Target, the DUF7320 domain-containing protein from Tevenvirinae: MISDKKFKQEEFVGLCKDFAQACANKKPGSQVTLKQDPLVNGVIVTISYNGKQSHVSLTLTRDGSVKMETILGYV

Starting nanobody, the first reference, with residues numbered in order along the chain: QVQLVESGGGSVQAGGSLRLSCAASGNIRDLFNMGWFRQAPGKEREGVAALWTLSGRAYYADSVKGRFTVSLDNAKNTVYLQMNSLKPEDTALYYCAAEEEYDVNLGPLNLDYDYWGQGTQVTVSA

Structure prediction before any mutation:
């Protein structure tokens, strides 16, 4: 959990975009993409730089909480 | 695989309205954005409107803001483009497109979409 705040769907959408944009801004020259996670209400953020990738999962849980996890080895 | 089928194109006089439809089928649960693009004769294809399928949040080219509305009917897996106050310069072949992976640096109206329909013609006469 990254916040005690409860999020509506629209707020979660904004959070995902803001997070992904912040990632792109912090590392110029990176590629940052978003994919919808088909199993949960969430997205996978992929950050690619110098041939290496990082994956972060953002999920809106049923109680309105946002969960953020770094995923190693996601393909 | 995703299939996109457009309909609703036609001829209309300036100031008129048309509603385009794009029915999506196949592995549509993985789609991130769906959108509308257009290509006028002799011009490059350009983004018109797109939406994030998870939220319905819409994005528009400046040239169509306030006149066009993109929307999604989740029950029918159909994206619509309501085109109002049509102008002759809106004459083009309109394509529905969908992408699974959204590149934040390119934006929602970039041509890097994965799936494309065959297009539907919109002709606006003066």
């Amino acid at each position: 959990m990254i916040s005690d705040k409860k999020f509506k769907q629209e707020e979660f959408v904004g959070l995902c975009k803001d997070f992904a944009q912040a990632c792109a801004n912090k590392k110029p020259g990176s590629q940052v993409t978003l994919k919808q996670d088909p199993l949960v209400n969430g997205v996978i953020v992929t950050i690619s730089y110098n041939g290496k990738q990082s994956h972060v999962s953002l999920t809106l849980t049923r109680d309105g909480s946002v969960k953020m996890e770094t995923i190693l080895g996601y393909v | 695989q995703v299939q996109l089928v457009e309909s609703g194109g036609g001829s209309v006089q300036a100031g008129g309205s048309l509603r385009l439809s794009c029915a999506a089928s196949g592995n549509i649960r993985d789609l991130f954005n769906m959108g509308w693009f257009r290509q006028a004769p002799g011009k490059e294809r350009e983004g018109v409107a797109a939406l994030w399928t998870l939220s319905g949040r819409a994005y528009y080219a400046d040239s169509v803001k306030g006149r066009f509305t993109v929307s999604l009917d989740n029950a029918k897996n159909t994206v619509y483009l309501q085109m109002n106050s049509l102008k002759p310069e809106d004459t083009a072949l309109y394509y529905c497109a969908a992408e699974e992976e959204y590149d934040v640096n390119l934006g929602p109206l970039n041509l890097d979409y994965d799936y494309w329909g065959q297009g539907t013609q919109v002709t606006v006469s003066a």

Everything below is computed, not measured: the structures are models, and each outcome is a model's prediction of how well the two proteins bind.

Can I order W52M/E101F without worrying about losing binding?

Result: No, binding is predicted to drop sharply, and the reference stays as it is. In the reference, W52 in CDR2 lies against the target's V13, K17 and V43, while E101 in CDR3 hydrogen-bonds to T33 and also touches K35. With both mutations in place the model cannot settle on a reliable arrangement, so the new contacts can't be read. Phenylalanine has neither the charge nor the hydrogen-bonding groups of glutamate, which may be part of the problem, but the pair doesn't show which mutation does the harm.

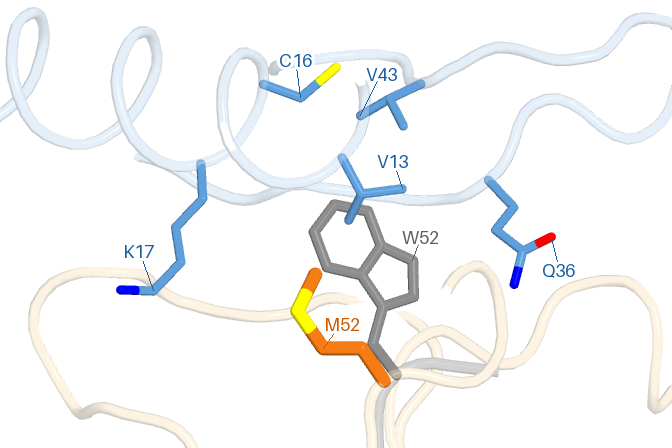
Close-up of W52M, with the old side chain in gray, the new one in orange and target residues V13, C16, K17, Q36 and V43 in blue. The close-ups each come from a single predicted structure, whose polar contacts are dashed; only those that persist from model to model count as bonds in the text.

Explain how L54T/Y102I changes binding to the target.

Result: It erodes binding badly, by prediction, so the reference is kept. L54 in CDR2 rests on the target's Q36. Y102 in CDR3 covers L34 and pairs with it backbone to backbone. No dependable pose emerges for the candidate. Threonine is smaller and more polar than leucine, and isoleucine lacks tyrosine's aromatic ring, so both contacts could plausibly suffer; their shares can't be separated.

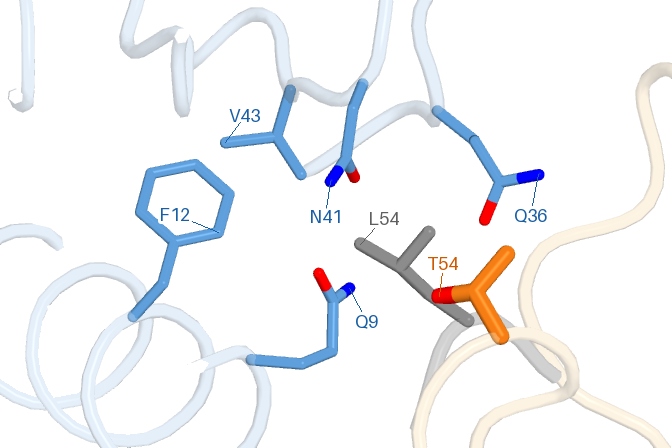
Close-up of L54T, laid onto the earlier design's pose, with target residues Q9, F12, Q36, N41 and V43.

Predict the consequence of Y59D/V104Y for target engagement.

Result: Probably no change in engagement, and the reference stands. In CDR2, Y59 touches and hydrogen-bonds to the target's K17; D59 replaces that with a salt bridge, as suits an acid facing a lysine. In CDR3, V104 sits against A20, V32 and L34. Y104 keeps the backbone pairing with V32 and gains a hydrogen bond to Q21, but gives up L34. Gains and losses may roughly cancel, though the pair can't show how each mutation does alone.

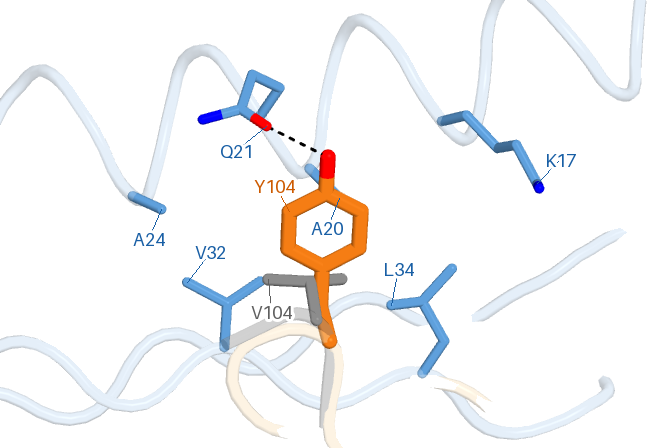
Close-up of V104Y, with target residues K17, A20, Q21, A24, V32 and L34.

Where does the V104I variant land relative to the running best?

Result: Well above it, by prediction, and it becomes the new reference. The CDR3 side chain still lies against the target's A20, V32 and L34 and now reaches Q21 too, with the backbone pairing to V32 intact. Isoleucine is slightly larger than valine and just as greasy, so it probably fills this mostly nonpolar spot better. Elsewhere, F32 gains V43, T53 gains a hydrogen bond to Q36, and L54's backbone gains one to Q9, while R29 loses its backbone bond to Q36.

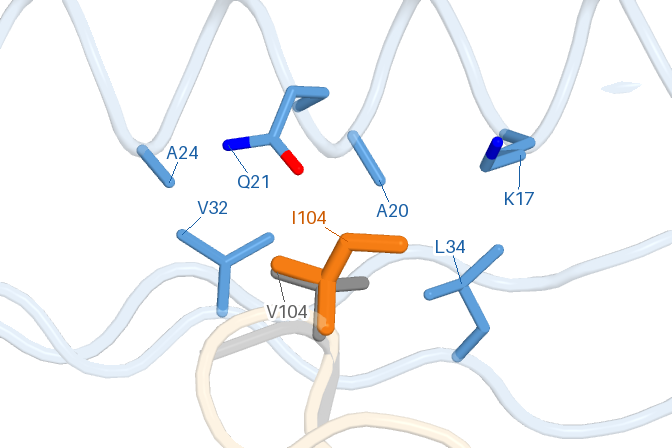
Close-up of V104I, with target residues K17, A20, Q21, A24, V32 and L34.

Does E100Q make this binder a weaker binder of the target?

Result: Yes, weaker, according to the prediction, so the reference doesn't change. Position 100 in CDR3 has only a glancing approach to the target's L34 and K35, and that is equally true of glutamate and glutamine. The mutation removes a negative charge, but the contacts do not explain the drop.

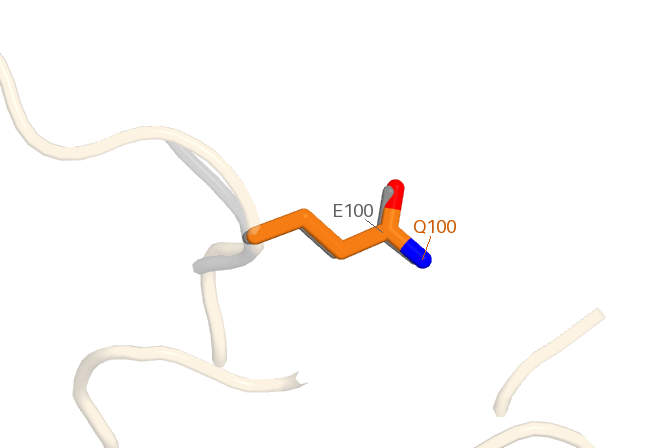
Close-up of E100Q, where no target residue is close enough to be drawn.

Can I order F32L/D103P without worrying about losing binding?

Result: No, a large loss of binding is predicted, and the reference holds. F32 in CDR1 spreads over the target's L34, K35, Q36 and V43, and D103 in CDR3 hydrogen-bonds to Q31 and touches T33. The candidate has no trustworthy pose to compare. Proline can't offer aspartate's charged, hydrogen-bonding side chain, and leucine has no aromatic ring. Either change could contribute.

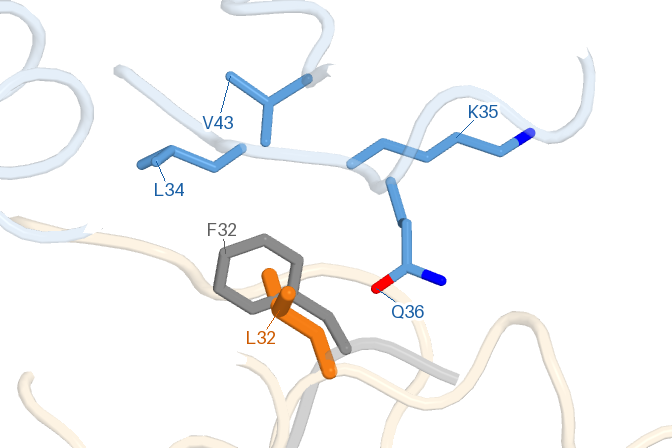
Close-up of F32L, with target residues L34, K35, Q36 and V43.

Explain how D30Y/Y102S changes binding to the target.

Result: It greatly weakens binding, as modelled; the reference is unchanged. In CDR1, Y30 settles against the target's P38, which D30 only grazes. In CDR3, S102 keeps the backbone pairing with L34 but loses tyrosine's side-chain contact there. F32 also lets go of V43 and D103 of T33, while N105 picks up a hydrogen bond to Q21. Serine is probably too small to replace the tyrosine, though the candidate doesn't isolate that effect.

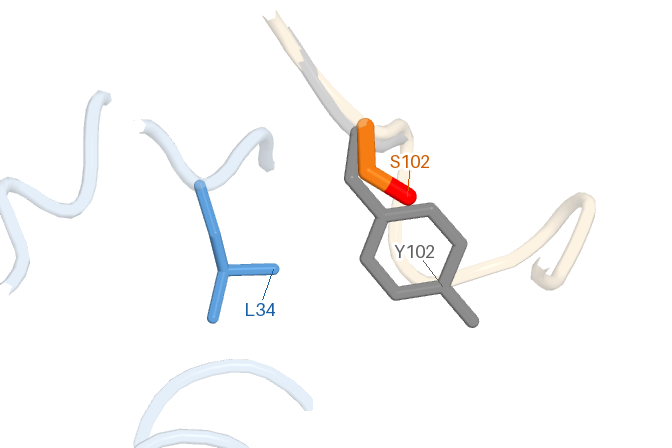
Close-up of Y102S, with target residue L34.

Predict the consequence of D103R for target engagement.

Result: Probably much weaker engagement, so the reference remains. This is a single mutation, so the predicted loss belongs to position 103. The CDR3 aspartate hydrogen-bonds to the target's Q31 and touches T33; with arginine, no pose is reliable enough to interpret. Swapping a small negative side chain for a long positive one likely forfeits that bond.

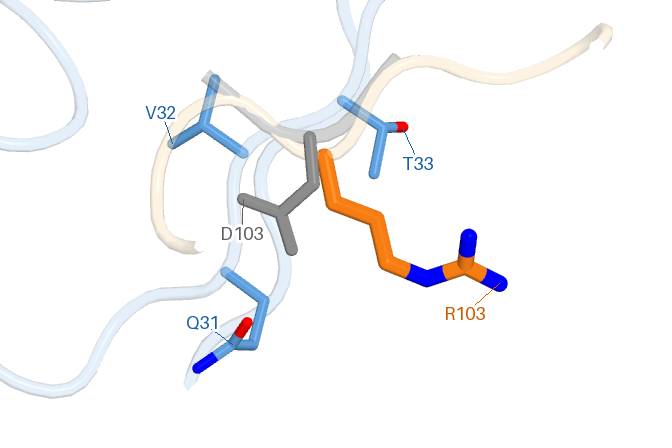
Close-up of D103R, with target residues Q31, V32 and T33.

Where does the Y102E/D103L variant land relative to the running best?

Result: Far below it in the prediction, and the reference carries on. E102 forms a salt bridge with the target's K17 and keeps the backbone pairing with L34. L103 touches Q31 and T33 but can't hydrogen-bond through its greasy side chain, which may outweigh the new salt bridge. W52 regains V43, Y59 bonds to K17 and N105 to Q21, while F32 loses V43, T53 its bond to Q36, and L54's backbone its bond to Q9.

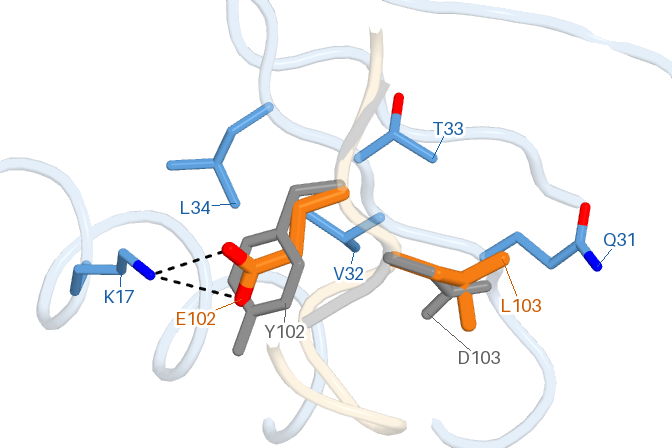
Close-up of Y102E and D103L, with target residues K17, Q31, V32, T33 and L34.

Does R57K/I104V make this binder a weaker binder of the target?

Result: Yes, weaker by prediction, and the reference stays put. Position 57 in CDR2 has no lasting contact with the target as either arginine or lysine. V104 in CDR3 keeps A20, V32 and L34 but loses Q21, the reverse of what V104I gained. The smaller side chain is the likelier cause, though two mutations came together. F32 also loses V43, and L54's backbone bond moves from Q9 to Q36.

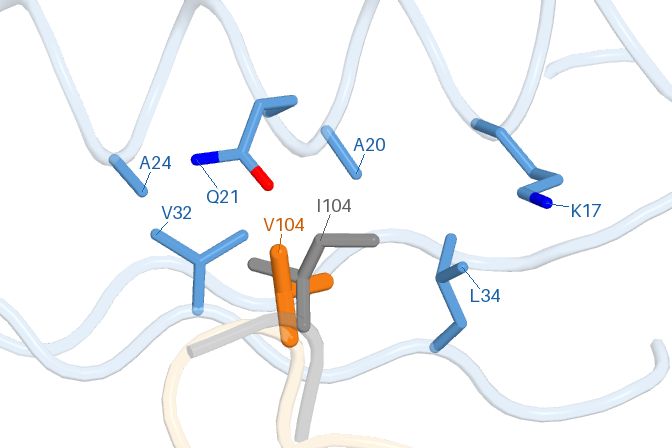
Close-up of I104V, with target residues K17, A20, Q21, A24, V32 and L34.

Can I order F32W/I104E without worrying about losing binding?

Result: No, binding is expected to fall steeply, so the reference is retained. F32 covers the target's L34, K35, Q36 and V43, and I104 sits among A20, Q21, V32 and L34. The model gives no firm pose for the candidate. A charged glutamate is a poor match for the largely nonpolar surroundings of position 104, which may explain much of the loss, but the tryptophan's part is unknown.

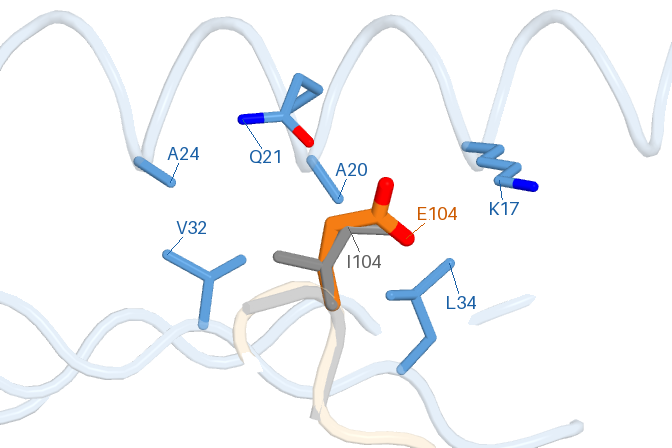
Close-up of I104E, with target residues K17, A20, Q21, A24, V32 and L34.

Explain how L54I/S55A changes binding to the target.

Result: It reduces binding, by prediction, and the reference is not replaced. Both mutations are in CDR2, and both side chains keep their neighbors: I54 still touches the target's Q36, and A55 still touches V13. What disappears is hydrogen bonding, from the backbone of residue 54 to Q9 and from T53 to Q36. Those losses may account for the drop, without showing which mutation causes them.

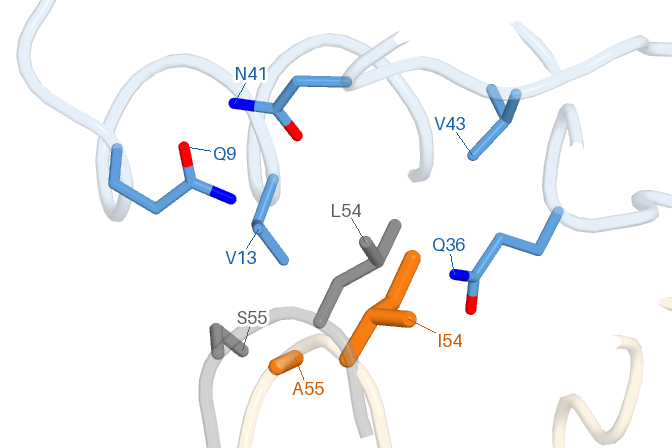
Close-up of L54I and S55A, with target residues Q9, V13, Q36, N41 and V43.

Predict the consequence of E101S for target engagement.

Result: Probably weaker engagement, leaving the reference in place. S101 still touches the target's K35 but loses the contact and hydrogen bond that E101 makes with T33. Serine is also shorter and uncharged, so it likely suits a spot beside a lysine less well. Since nothing else changes, the predicted loss can be assigned to this CDR3 position.

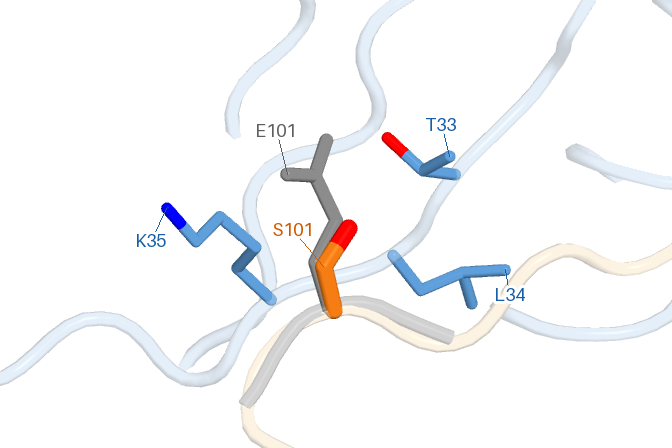
Close-up of E101S, with target residues T33, L34 and K35.

Where does the E101W/N105Q variant land relative to the running best?

Result: Far below it, as computed, and the reference is kept. E101 hydrogen-bonds to the target's T33 and lies against K35. N105, also in CDR3, is only loosely near Q21, A24, S30 and V32. No clear pose survives the two mutations. Tryptophan removes the negative charge beside K35, a plausible cause, but glutamine's contribution can't be judged.

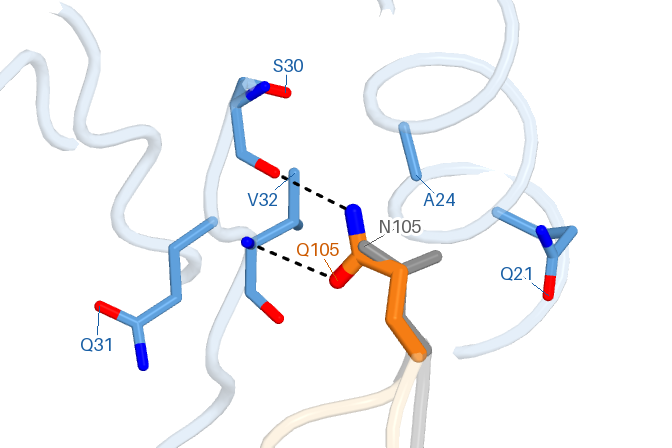
Close-up of N105Q, with target residues Q21, A24, S30, Q31 and V32.

Does I104Y make this binder a weaker binder of the target?

Result: Yes, much weaker in the prediction, so the reference remains. Y104 keeps every contact of I104 with the target's A20, Q21, V32 and L34, and even adds a hydrogen bond to Q21. N105 gains one to the backbone of V32, and L54's backbone swaps Q9 for Q36. The contact list alone does not explain so large a drop; tyrosine's bulk and polarity may simply fit this spot less well than isoleucine.

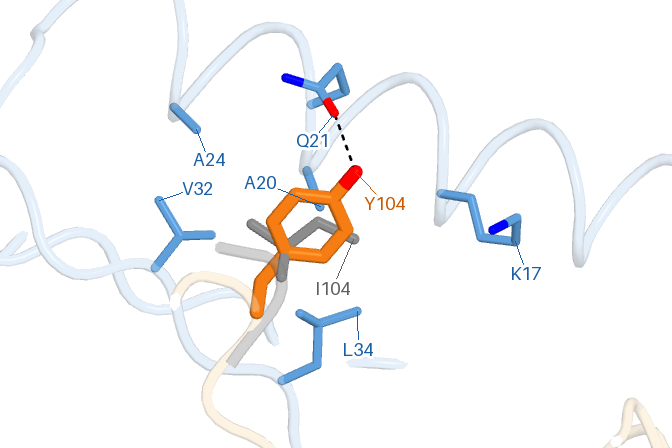
Close-up of I104Y, with target residues K17, A20, Q21, A24, V32 and L34.

Can I order E100Y/N105R without worrying about losing binding?

Result: Yes, binding is predicted to improve, and this candidate becomes the reference. Y100 stays as loosely placed near the target's L34 and K35 as E100 was. R105 changes much more: it hydrogen-bonds to S30 and to the backbone of A24, K27 and S30, and rests on A24. W52 also gains L34. Arginine's long, polar side chain can make several hydrogen bonds, a likely source of the gain, though Y100 may contribute.

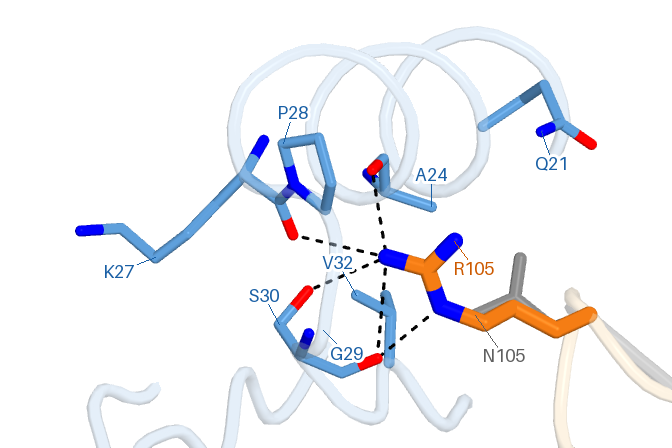
Close-up of N105R, with target residues Q21, A24, K27, P28, G29, S30 and V32.

Explain how W52L/Y102E changes binding to the target.

Result: It boosts binding, by prediction, and the candidate is the new reference. L52 keeps only V13 of the target residues W52 touched, giving up K17 and L34. E102 trades tyrosine's contact with L34 for a salt bridge to K17, keeping the backbone pairing. Y59 hydrogen-bonds to K17 and I104 now touches it, while D103 loses T33. The pairing of opposite charges probably helps, but the leucine's share is unresolved.

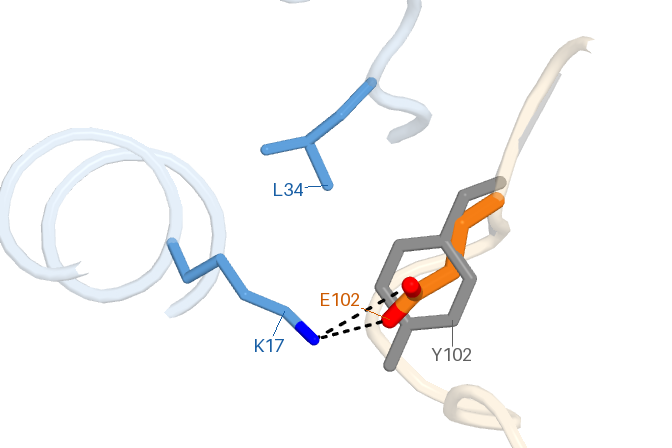
Close-up of Y102E, with target residues K17 and L34.

Predict the consequence of R105E for target engagement.

Result: Probably far weaker engagement, and the reference is unchanged. Arginine's hydrogen bonds to the target's S30 and to the backbone of A24, K27 and S30 have no readable replacement, because the model finds no convincing pose. Glutamate is shorter and oppositely charged, so it likely can't reproduce that set. As a single mutation, this ties the predicted loss to position 105.

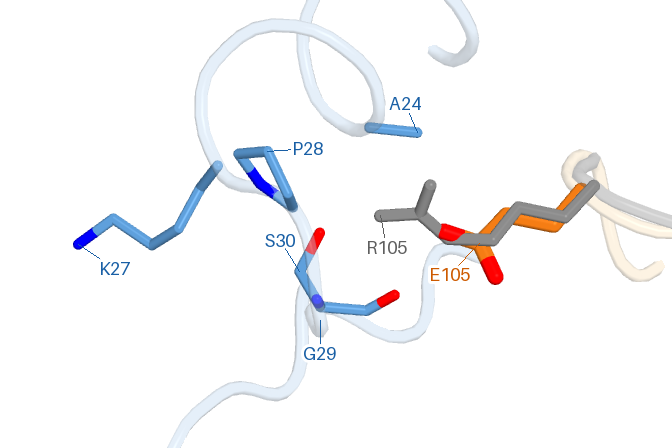
Close-up of R105E, with target residues A24, K27, P28, G29 and S30.

Where does the S55L/R105K variant land relative to the running best?

Result: Far below it, by prediction, so the reference stands. In CDR2, L55 touches the target's Q9 and V13, where S55 touches E10 and V13. In CDR3, K105 keeps A24 and a hydrogen bond to the backbone of S30, but loses the others. L54's backbone bond to Q9 goes too. Lysine keeps the positive charge yet makes fewer hydrogen bonds, which may explain part of the loss; leucine may add to it.

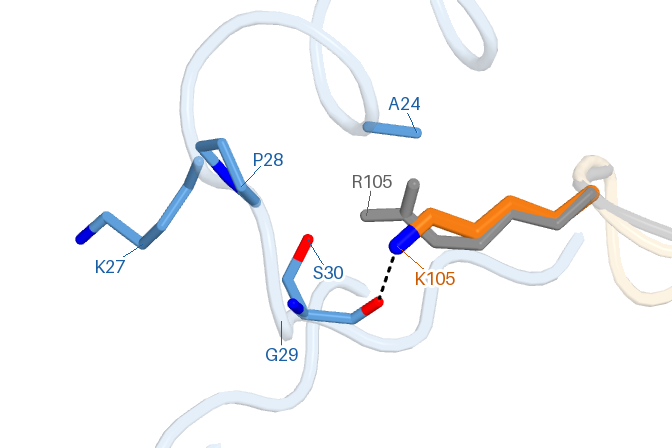
Close-up of R105K, with target residues A24, K27, P28, G29 and S30.

Which design is the overall best?

Result: The reference formed by W52L/Y102E, which also carries V104I, E100Y and N105R. It is predicted to bind far better than the starting nanobody.

Final design: QVQLVESGGGSVQAGGSLRLSCAASGNIRDLFNMGWFRQAPGKEREGVAALLTLSGRAYYADSVKGRFTVSLDNAKNTVYLQMNSLKPEDTALYYCAAEYEEDIRLGPLNLDYDYWGQGTQVTVSA

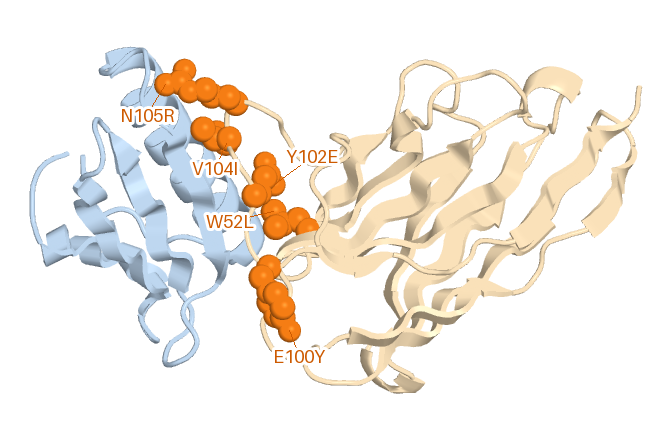
The whole final complex, with the target in pale blue, the binder in pale orange and the side chains that differ from the start as orange spheres.

What does this target want from a binder?

Result: The predictions favor a CDR3 that runs along the target's strand from Q31 to K35, with a different kind of side chain at each step. Position 104 wants a mid-sized greasy residue against A20, V32 and L34: isoleucine beats valine, and tyrosine falls well short of isoleucine. Glutamate failed there too, though alongside F32W. Position 105 favors arginine, whose hydrogen bonds reach A24, K27 and S30. Glutamate alone loses heavily, and lysine and glutamine did poorly in pairs.

Negative charge suits the neighboring positions. Aspartate at 103 holds Q31, and arginine, leucine and proline all came out far worse, arginine on its own. Glutamate at 101 serves T33 and K35; serine alone is worse, and phenylalanine and tryptophan failed in pairs. Glutamate at 102 can bridge to K17, but it improved the design only alongside W52L and did not rescue D103L.

Around this core, F32 is best left alone on present evidence, since leucine and tryptophan there appeared only in failed pairs. The same caution covers L54 and S55, whose replacements were all tested in losing pairs. Positions 52 and 100 remain open: leucine and tyrosine there arrived in improved pairs, but neither was tested alone, and the loss from E100Q has no clear explanation. Above all, the predictions advise against charge at 104, against losing the acids at 101 and 103, and against giving up the arginine at 105.